Nanobody substitutions against a spider mite cystatin

A surface that mixes charged and nonpolar groups poses a chemical problem: a binder has to cover the hydrocarbon without stranding the charges away from water. The site here, on a cystatin domain-containing protein from spider mites (Tetranychidae), is such a surface, formed by a helix and a nearby strand and loop. All structures and binding outcomes below come from computation, and none has been measured.

Target sequence: MPMLCGGWGQTKDADDLTHRIVAQVKPELERKLNREFEQLSAVSYKSQIVNGTNYLIKAKASDDEHVHIRVHLPIRSEEASLVNHKDKVPPSDELEVF

Starting nanobody (VHH) sequence: QVQLVESGGGSVQAGGSLRLSCAASGNFSRVGTLGWFRQAPGKEREGVAALIKSIGMTYYADSVKGRFTVSLDNAKNTVYLQMNSLKPEDTALYYCAATDRVPLFSPLGPGEYDYWGQGTQVTVSA

Structure prediction before any mutation:
Amino acid sequence: MPMLCGGWGQTKDADDLTHRIVAQVKPELERKLNREFEQLSAVSYKSQIVNGTNYLIKAKASDDEHVHIRVHLPIRSEEASLVNHKDKVPPSDELEVF
Amino acid sequence: QVQLVESGGGSVQAGGSLRLSCAASGNFSRVGTLGWFRQAPGKEREGVAALIKSIGMTYYADSVKGRFTVSLDNAKNTVYLQMNSLKPEDTALYYCAATDRVPLFSPLGPGEYDYWGQGTQVTVSA
């Protein structure tokens, strides 16, 4: 896609909030993948302001594997929703909207 | 349900150290976040430290940063608060607390926590 895709911001390094979002949605991701992660740590993210915020987060699962997750955080909510995911992503892959 | 029991409180001179322990029993596997809180006489209960269990990230009130450390021994289902360089202002009833959630915005907010211990007294004399 061209550089302008859906009003998504530039990729940023993970911050405290994105670490907490990954921790919050980790159980749902594990259920969907039928898999347990010993480690799942945010690395970077893109965000898009909507009615709330959409996040696209790159998370490290191991030295050889990242996962990319799409999350929606509704306005004034403490509960993020796992919208979509890609597992078994090489660490070198760029974070792209999906 | 989770039950929390604090220990390790006591009296100490300013500049001293104490280590508080909080033994958790019951359904600890569902706990997402553990916290330490304190309440001095006539004051509101305030967050001191928090730890997100799955990722090990910790958060501290500004008043205790660099002096207090929260840690978890998963094998013993026990959370600790190491308190160094204690000041008379640290005198309070200290509570262990837990929630199944991962708070996004207020990990030190007492309203985020569902399970509470009975507290252990810490007294720091000048």
């Amino acid at each position: 896609m061209p550089m302008l895709c859906g009003g998504w911001g530039q990729t940023k390094d993970a911050d405290d909030l994105t670490h907490r979002i990954v921790a919050q949605v980790k159980p749902e991701l594990e259920r969907k993948l039928n898999r347990e992660f010993e480690q799942l740590s945010a690395v970077s993210y893109k965000s898009q302001i909507v009615n709330g915020t959409n996040y696209l987060i790159k998370a490290k699962a191991s030295d050889d594997e990242h996962v990319h997750i799409r999350v929606h955080l509704p306005i004034r909510s403490e509960e993020a929703s796992l919208v979509n995911h890609k597992d078994k992503v090489p660490p070198s892959d760029e974070l792209e909207v999906f | 349900q989770v039950q929390l029991v604090e220990s390790g409180g006591g009296s100490v001179q300013a500049g001293g150290s104490l280590r508080l322990s909080c033994a958790a029993s019951g359904n600890f596997s569902r706990v997402g976040t553990l916290g330490w809180f304190r309440q001095a006489p006539g004051k509101e209960r305030e967050g001191v430290a928090a730890l997100i269990k799955s990722i090990g990230m910790t958060y501290y009130a500004d008043s205790v940063k660099g002096r207090f450390t929260v840690s978890l021994d998963n094998a013993k289902n026990t959370v600790y608060l190491q308190m160094n360089s204690l000041k008379p202002e640290d005198t309070a009833l200290y509570y262990c607390a837990a929630t199944d959630r991962v708070p996004l915005f207020s990990p030190l907010g007492p309203g985020e926590y569902d399970y509470w211990g009975q507290g252990t007294q810490v007294t720091v004399s000048a």

Residues are numbered sequentially along each chain, without an antibody scheme. At the start, the binder's CDR2 loop meets the target helix around Asp16, His19, Arg20 and Ala23. Its CDR3 loop covers target Leu17, Arg20, Ile21, Ala23 and Gln24 on the helix, Leu73 on the strand and Glu78 on the loop. Each step makes substitutions in the binder and is compared with the template, the best design so far.

Step 1 changes leucine 104 to glycine and glutamate 112 to leucine, both in CDR3. The variant scores far below the template. Leu104 lies against target Arg20, Ile21, Gln24, Leu73 and Glu78, and its backbone hydrogen bonds to Arg20 and Glu78. Glycine removes that side chain and loosens the backbone, and no reliable bound structure emerges. Any relief from taking binder Glu112 away from the like charge of target Glu78 is evidently not enough.

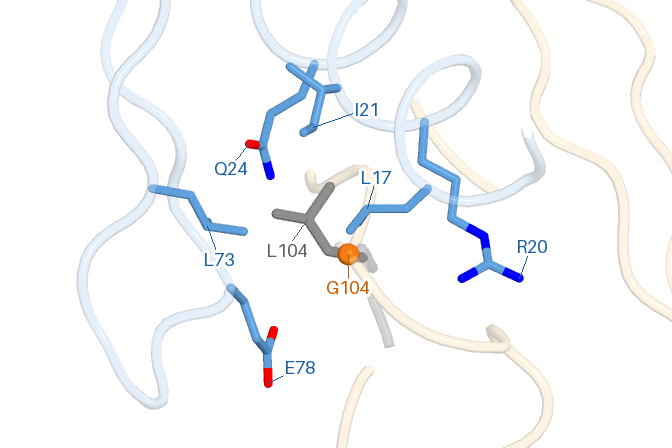
Leucine 104 to glycine near target Arg20, Ile21 and Leu73, with the old side chain gray, the new one orange and target residues blue. Each close-up shows one of several predicted models, with close polar atoms joined by dashes; the text goes by what most predictions agree on, which may be fewer bonds.

Step 2 takes leucine 104 to tyrosine and phenylalanine 105 to lysine. It is computed to be strongly unfavorable, and the binder's position becomes uncertain. In the template, Phe105 rests on target Leu17, Leu73 and Glu78, continuing the nonpolar surface of Leu104. A hydroxyl-bearing ring and a charged amine probably make a poor cover for those target leucines.

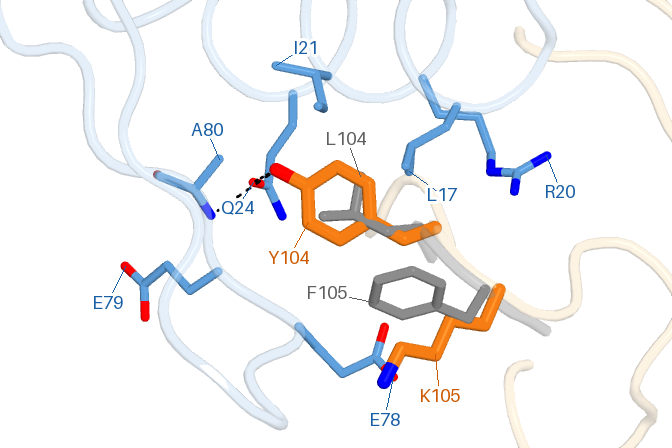
Leucine 104 to tyrosine and phenylalanine 105 to lysine, with target Leu17, Ile21 and Glu78.

Step 3 combines tyrosine 59 to glutamate in CDR2 with leucine 104 to isoleucine and glutamate 112 to aspartate. The result is a poorer predicted binder. Glu59 makes a salt bridge with target Arg20, giving up the tyrosine's hydrogen bond there and its packing on Asp16 and Arg20. Ile104 keeps the backbone hydrogen bonds and reaches target Leu17, but its side chain leaves Arg20 and Leu73. Asp112 still sits near target Glu78, and binder Pro103 loses its backbone bond to Arg20. The new ion pair seems not to repay these losses.

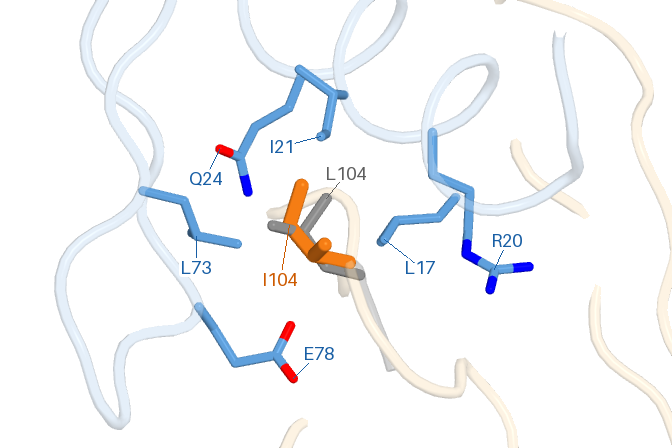
Leucine 104 to isoleucine, with target Leu17, Arg20, Ile21 and Leu73.

In step 4, arginine 101 goes to lysine, valine 102 to tryptophan and leucine 104 to lysine. Predicted binding falls sharply, with no dependable placement on the target. Arg101 only grazes target Glu79, but Val102 fits against Arg20, Ala23 and Gln24. Tryptophan may be too large for that spot, while Lys104 would bring a positive charge close to target Arg20 and Ile21.

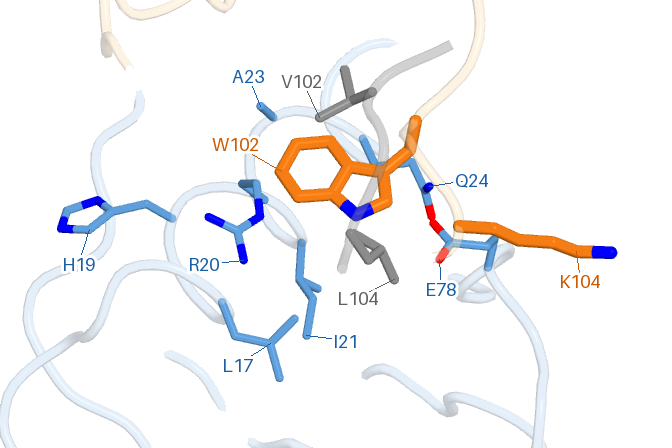
Leucine 104 to lysine and valine 102 to tryptophan, overlaid on the template's pose beside target Arg20, Ala23 and Gln24.

Step 5 changes methionine 57 to threonine in CDR2 and proline 107 to aspartate in CDR3. This pair is predicted to boost binding and becomes the template. Both positions actually lose contact: Thr57 only brushes target Asp16 and Arg20, where methionine lay on Asp16 and His19, and Asp107 gives up the proline's contact with Arg20.

Elsewhere, binder Ser106 gains backbone and side-chain hydrogen bonds to target Glu78, Ile55 reaches Arg20, and Glu112 no longer crowds Glu78. Against that, binder Tyr59 leaves Asp16 and Leu104 loses its backbone bond to Arg20. Removing the proline may let CDR3 settle against the target loop, though neither substitution is tested alone.

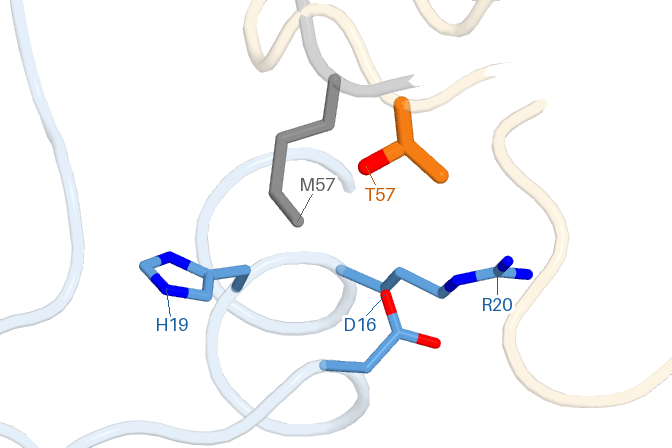
Methionine 57 to threonine, with target Asp16, His19 and Arg20.

Step 6 brings isoleucine 55 to threonine, valine 102 to asparagine and leucine 104 to lysine. It scores well below the new template, and no trustworthy complex is found. Ile55 covers target His19, Arg20 and Ala23, and Val102 covers Ala23 and Gln24. Each replacement is more polar, so the binder probably loses much of its nonpolar grip on the helix.

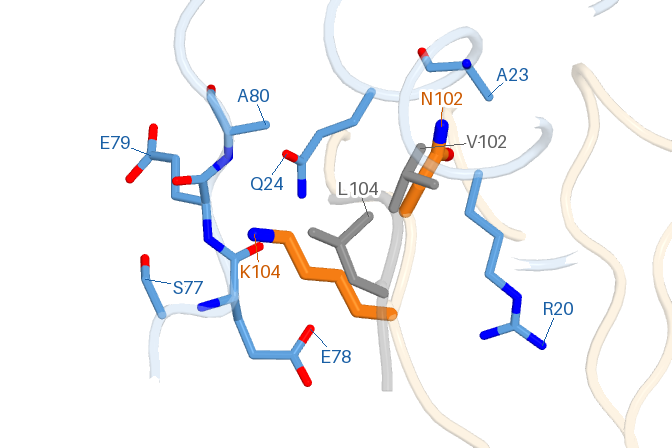
Leucine 104 to lysine and valine 102 to asparagine, overlaid on the template's pose near target Arg20, Gln24 and Glu78.

Step 7 pairs proline 103 to glutamate with leucine 104 to valine, and is predicted to diminish binding greatly. The binding mode is left unresolved. Pro103 hydrogen bonds to target Arg20 through its backbone, and a glutamate here could be repelled by target Glu78. Valine stays nonpolar but may be too short to span from target Ile21 to Leu73.

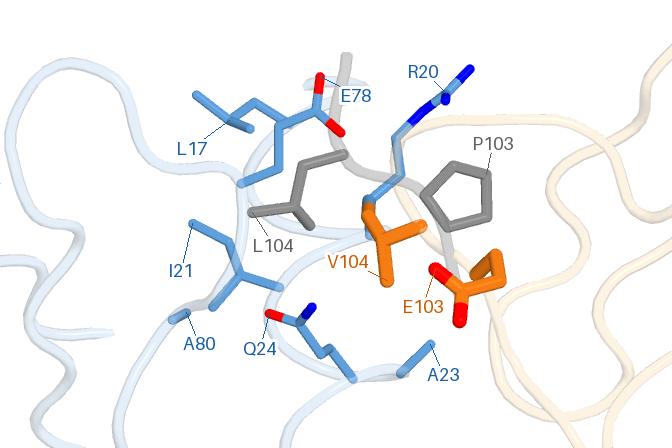
Leucine 104 to valine and proline 103 to glutamate, with target Arg20, Ile21 and Glu78.

With valine 102 to aspartate and leucine 104 to arginine, step 8 gives a much poorer predicted binder. The model finds no settled arrangement. Both side chains normally lie against the target helix, around Ala23, Gln24 and Ile21. Charges in their place would have to shed water, a cost that nearby Arg20 and Glu78 on the target apparently do not offset.

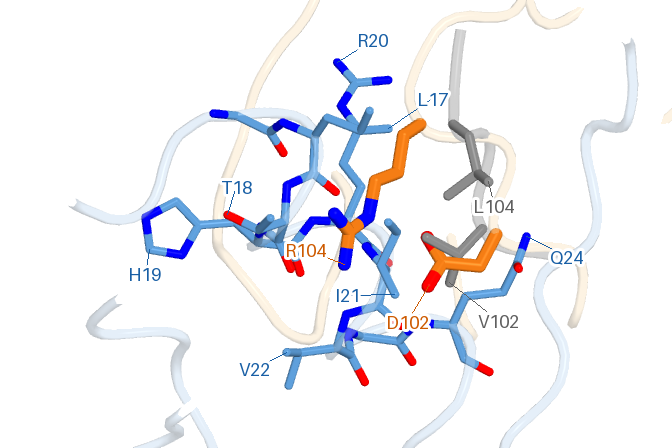
Leucine 104 to arginine and valine 102 to aspartate, overlaid on the template's pose along target Arg20, Ile21, Ala23 and Gln24.

Step 9 substitutes leucine 104 to glutamate and phenylalanine 105 to threonine. The combination is computed to be highly unfavorable, again without a credible pose. Glu104 would face the like charge of target Glu78, and threonine offers little of the ring's coverage of target Leu17 and Leu73. Acidic and basic residues at 104 have now both accompanied large losses, which suggests a problem with charge of either sign.

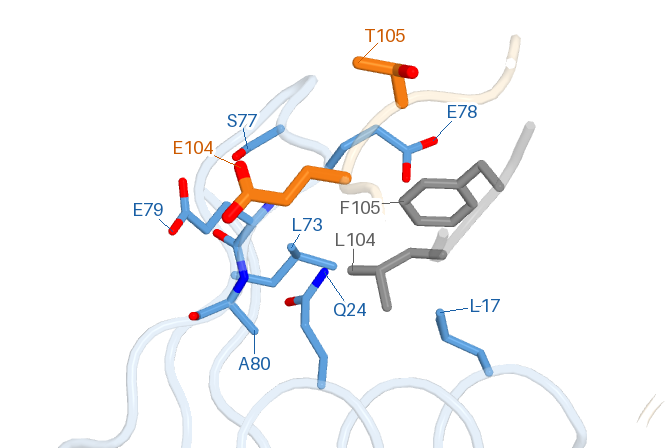
Leucine 104 to glutamate and phenylalanine 105 to threonine, overlaid on the template's pose by target Leu17, Leu73 and Glu78.

Step 10 tries leucine 104 to phenylalanine and serine 106 to arginine. It scores far below the template. Here the complex holds together, and Phe104 keeps the leucine's contacts while adding target Leu17 and Ala80. Arg106, however, loses the serine's hydrogen bonds to target Glu78 and hardly meets it, despite the opposite charge. Those lost bonds or crowding by the ring could explain the drop, and the broader contact does not prevent it.

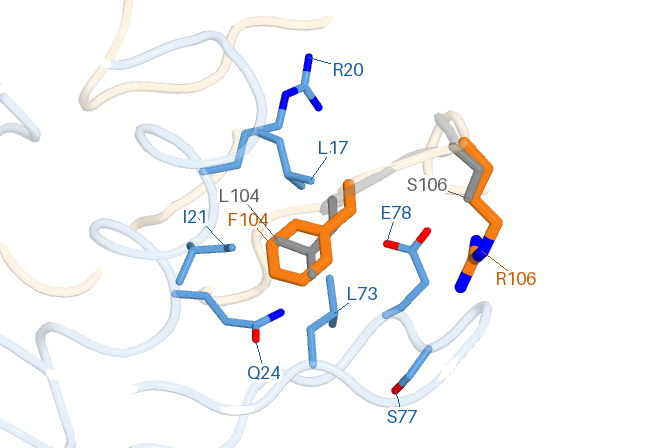
Leucine 104 to phenylalanine and serine 106 to arginine, with target Leu17, Ile21, Leu73 and Glu78.

Step 11 changes serine 54 to valine and threonine 57 to glutamate, both in CDR2. The pair is computed to be unfavorable. Val54 rests on target Ala23 and Lys26, where serine only skimmed Ala23, and binder Leu104 extends to Leu17. Glu57 forms a salt bridge with target Arg20 but also sits beside Asp16. Repulsion from that neighboring acid may outweigh the gains.

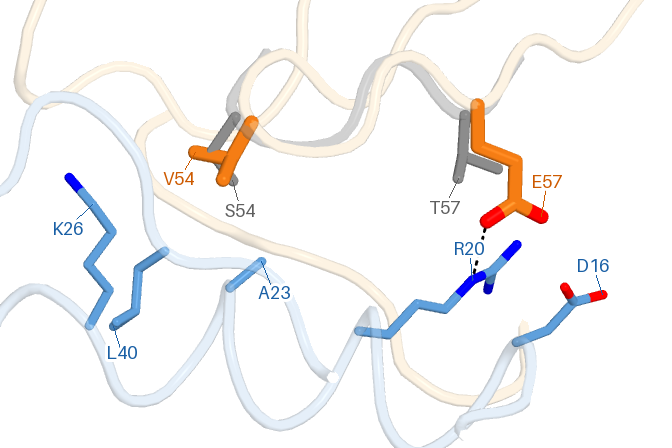
Threonine 57 to glutamate and serine 54 to valine, with target Asp16, Arg20, Ala23 and Lys26.

Step 12 takes lysine 53 to arginine, threonine 57 back to methionine and proline 103 to leucine. The variant scores above the template and replaces it, retaining Asp107. Position 53 has no lasting target contact with either residue. Met57 lies across target Asp16, His19 and Arg20, and Leu103 keeps the backbone bond to Arg20 while adding side-chain contact with Glu78. Binder Asp107 now forms a salt bridge with Arg20, as Ile52 and Ile55 draw away from it. The return of methionine hints that step 5 owed more to position 107 than to threonine.

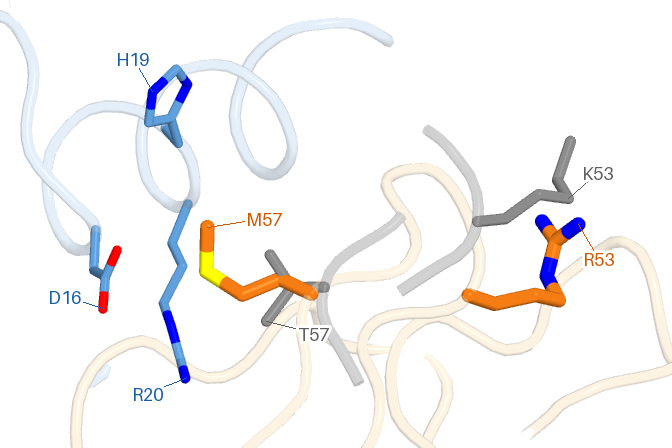
Threonine 57 to methionine and lysine 53 to arginine, with target Asp16, His19 and Arg20.

Step 13 introduces isoleucine 55 to asparagine, arginine 101 to lysine and leucine 104 to aspartate. It is predicted to weaken binding severely, and the interface is no longer well defined. Arg101 has only a glancing contact with target Glu78, so the other substitutions are likelier causes. Asparagine takes away nonpolar cover from target His19 and Ala23, and aspartate puts a short acid among Ile21, Leu73 and Glu78.

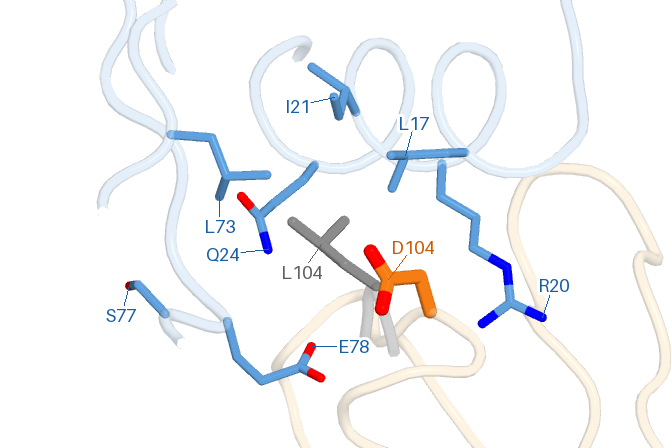
Leucine 104 to aspartate, overlaid on the template's pose among target Arg20, Ile21, Leu73 and Glu78.

In step 14, leucine 103 goes to aspartate and phenylalanine 105 to isoleucine. This is a far poorer predicted binder, with no convincing bound structure. Leu103 lies against target Glu78, so an acid there invites repulsion. Isoleucine is nonpolar but may not match the reach of Phe105 over target Leu17 and Leu73. Either could be responsible.

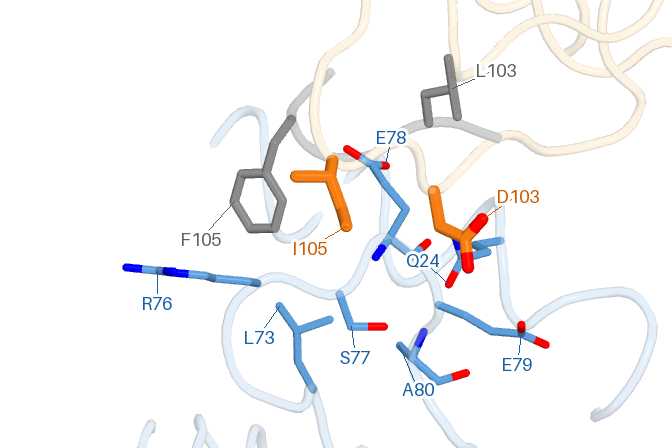
Phenylalanine 105 to isoleucine and leucine 103 to aspartate, overlaid on the template's pose near target Leu73 and Glu78.

Step 15 pairs serine 54 to glutamine with aspartate 107 to valine, and predicted binding diminishes. Gln54 settles on target Ala23, while Val107 gives up the salt bridge and only grazes Arg20. Binder Ile52 and Tyr59 move onto Arg20, the tyrosine with a hydrogen bond, but Met57 leaves Arg20 and Leu103 leaves Glu78. These mixed exchanges do not single out a cause.

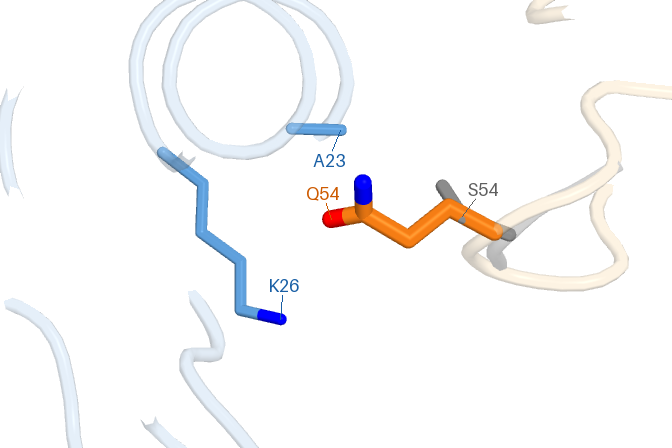
Serine 54 to glutamine, with target Ala23 and Lys26.

Step 16 changes leucine 103 to isoleucine and aspartate 107 to glutamine. It is computed to be favorable, and both substitutions enter the template. Ile103 makes only light contact with target Arg20 and Glu78, and Gln107 forgoes the salt bridge to Arg20. In exchange, binder Ile52 and Ile55 close on Arg20 and Tyr59 hydrogen bonds to it. The gain may come from this return of CDR2, although step 15 shows part of it too. The salt bridge appears dispensable, so its loss alone is unlikely to explain that earlier result.

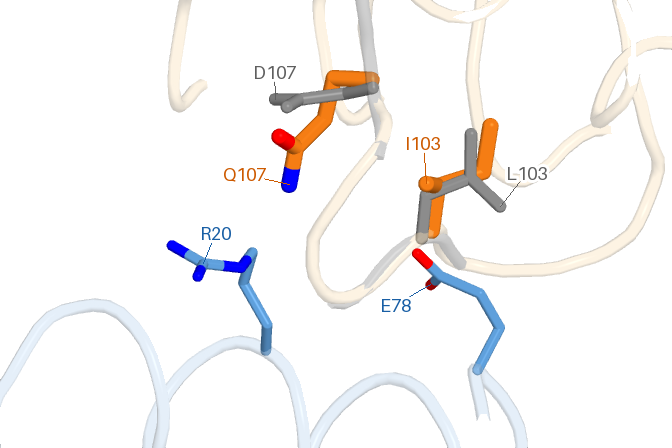
Leucine 103 to isoleucine and aspartate 107 to glutamine, with target Arg20 and Glu78.

Step 17 makes arginine 101 to alanine and valine 102 to isoleucine. The variant scores below the template. In this template Arg101 lies against target Glu79 and forms a salt bridge with it, and alanine reaches nothing. Ile102 keeps the contacts with target Ala23 and Gln24, including the backbone hydrogen bond, but loses Arg20. Either loss could account for the decline.

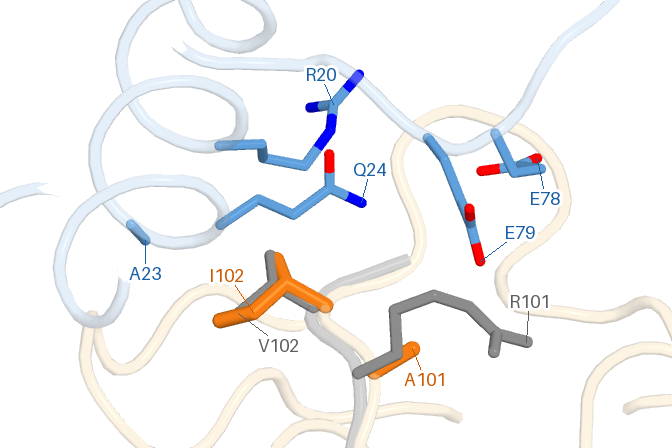
Valine 102 to isoleucine and arginine 101 to alanine, with target Arg20, Ala23, Gln24 and Glu79.

The best design overall is the one from step 16, a far better predicted binder than the start, with a confidently modelled interface. It carries lysine 53 to arginine, proline 103 to isoleucine and proline 107 to glutamine. None of these is a main contact, so they may act by reshaping the loops.

Final sequence: QVQLVESGGGSVQAGGSLRLSCAASGNFSRVGTLGWFRQAPGKEREGVAALIRSIGMTYYADSVKGRFTVSLDNAKNTVYLQMNSLKPEDTALYYCAATDRVILFSQLGPGEYDYWGQGTQVTVSA

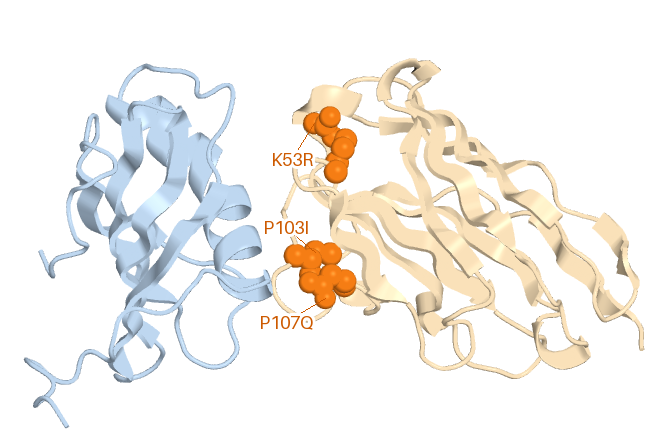
The whole final complex, with the target pale blue, the binder pale orange and the side chains that differ from the start as orange spheres.

For this target, the predictions favor a nonpolar CDR3 center edged with polar contacts. Binder Leu104 bridges target Ile21 and Leu73, with backbone bonds to Arg20 and Glu78. Every variant replacing it is a poorer predicted binder, least so the one with isoleucine, though all carry other substitutions. Beside it, the models favor an aromatic Phe105 over target Leu17 and Leu73, and a compact Val102 at Ala23 and Gln24. Small, polar Ser106 hydrogen bonds to target Glu78, and basic Arg101 pairs with Glu79. In CDR2, nonpolar Ile52, Ile55 and Met57 cover the target helix, while Tyr59 hydrogen bonds to Arg20. Positions 103 and 107 leave room for change, with an aliphatic residue favored at 103 and a polar one at 107.

The predictions argue against charged or polar residues at binder positions 55, 102, 104 and 105, and against acids at 57 or 103, next to target Asp16 and Glu78. They also give little reason to trade close packing for a salt bridge to target Arg20.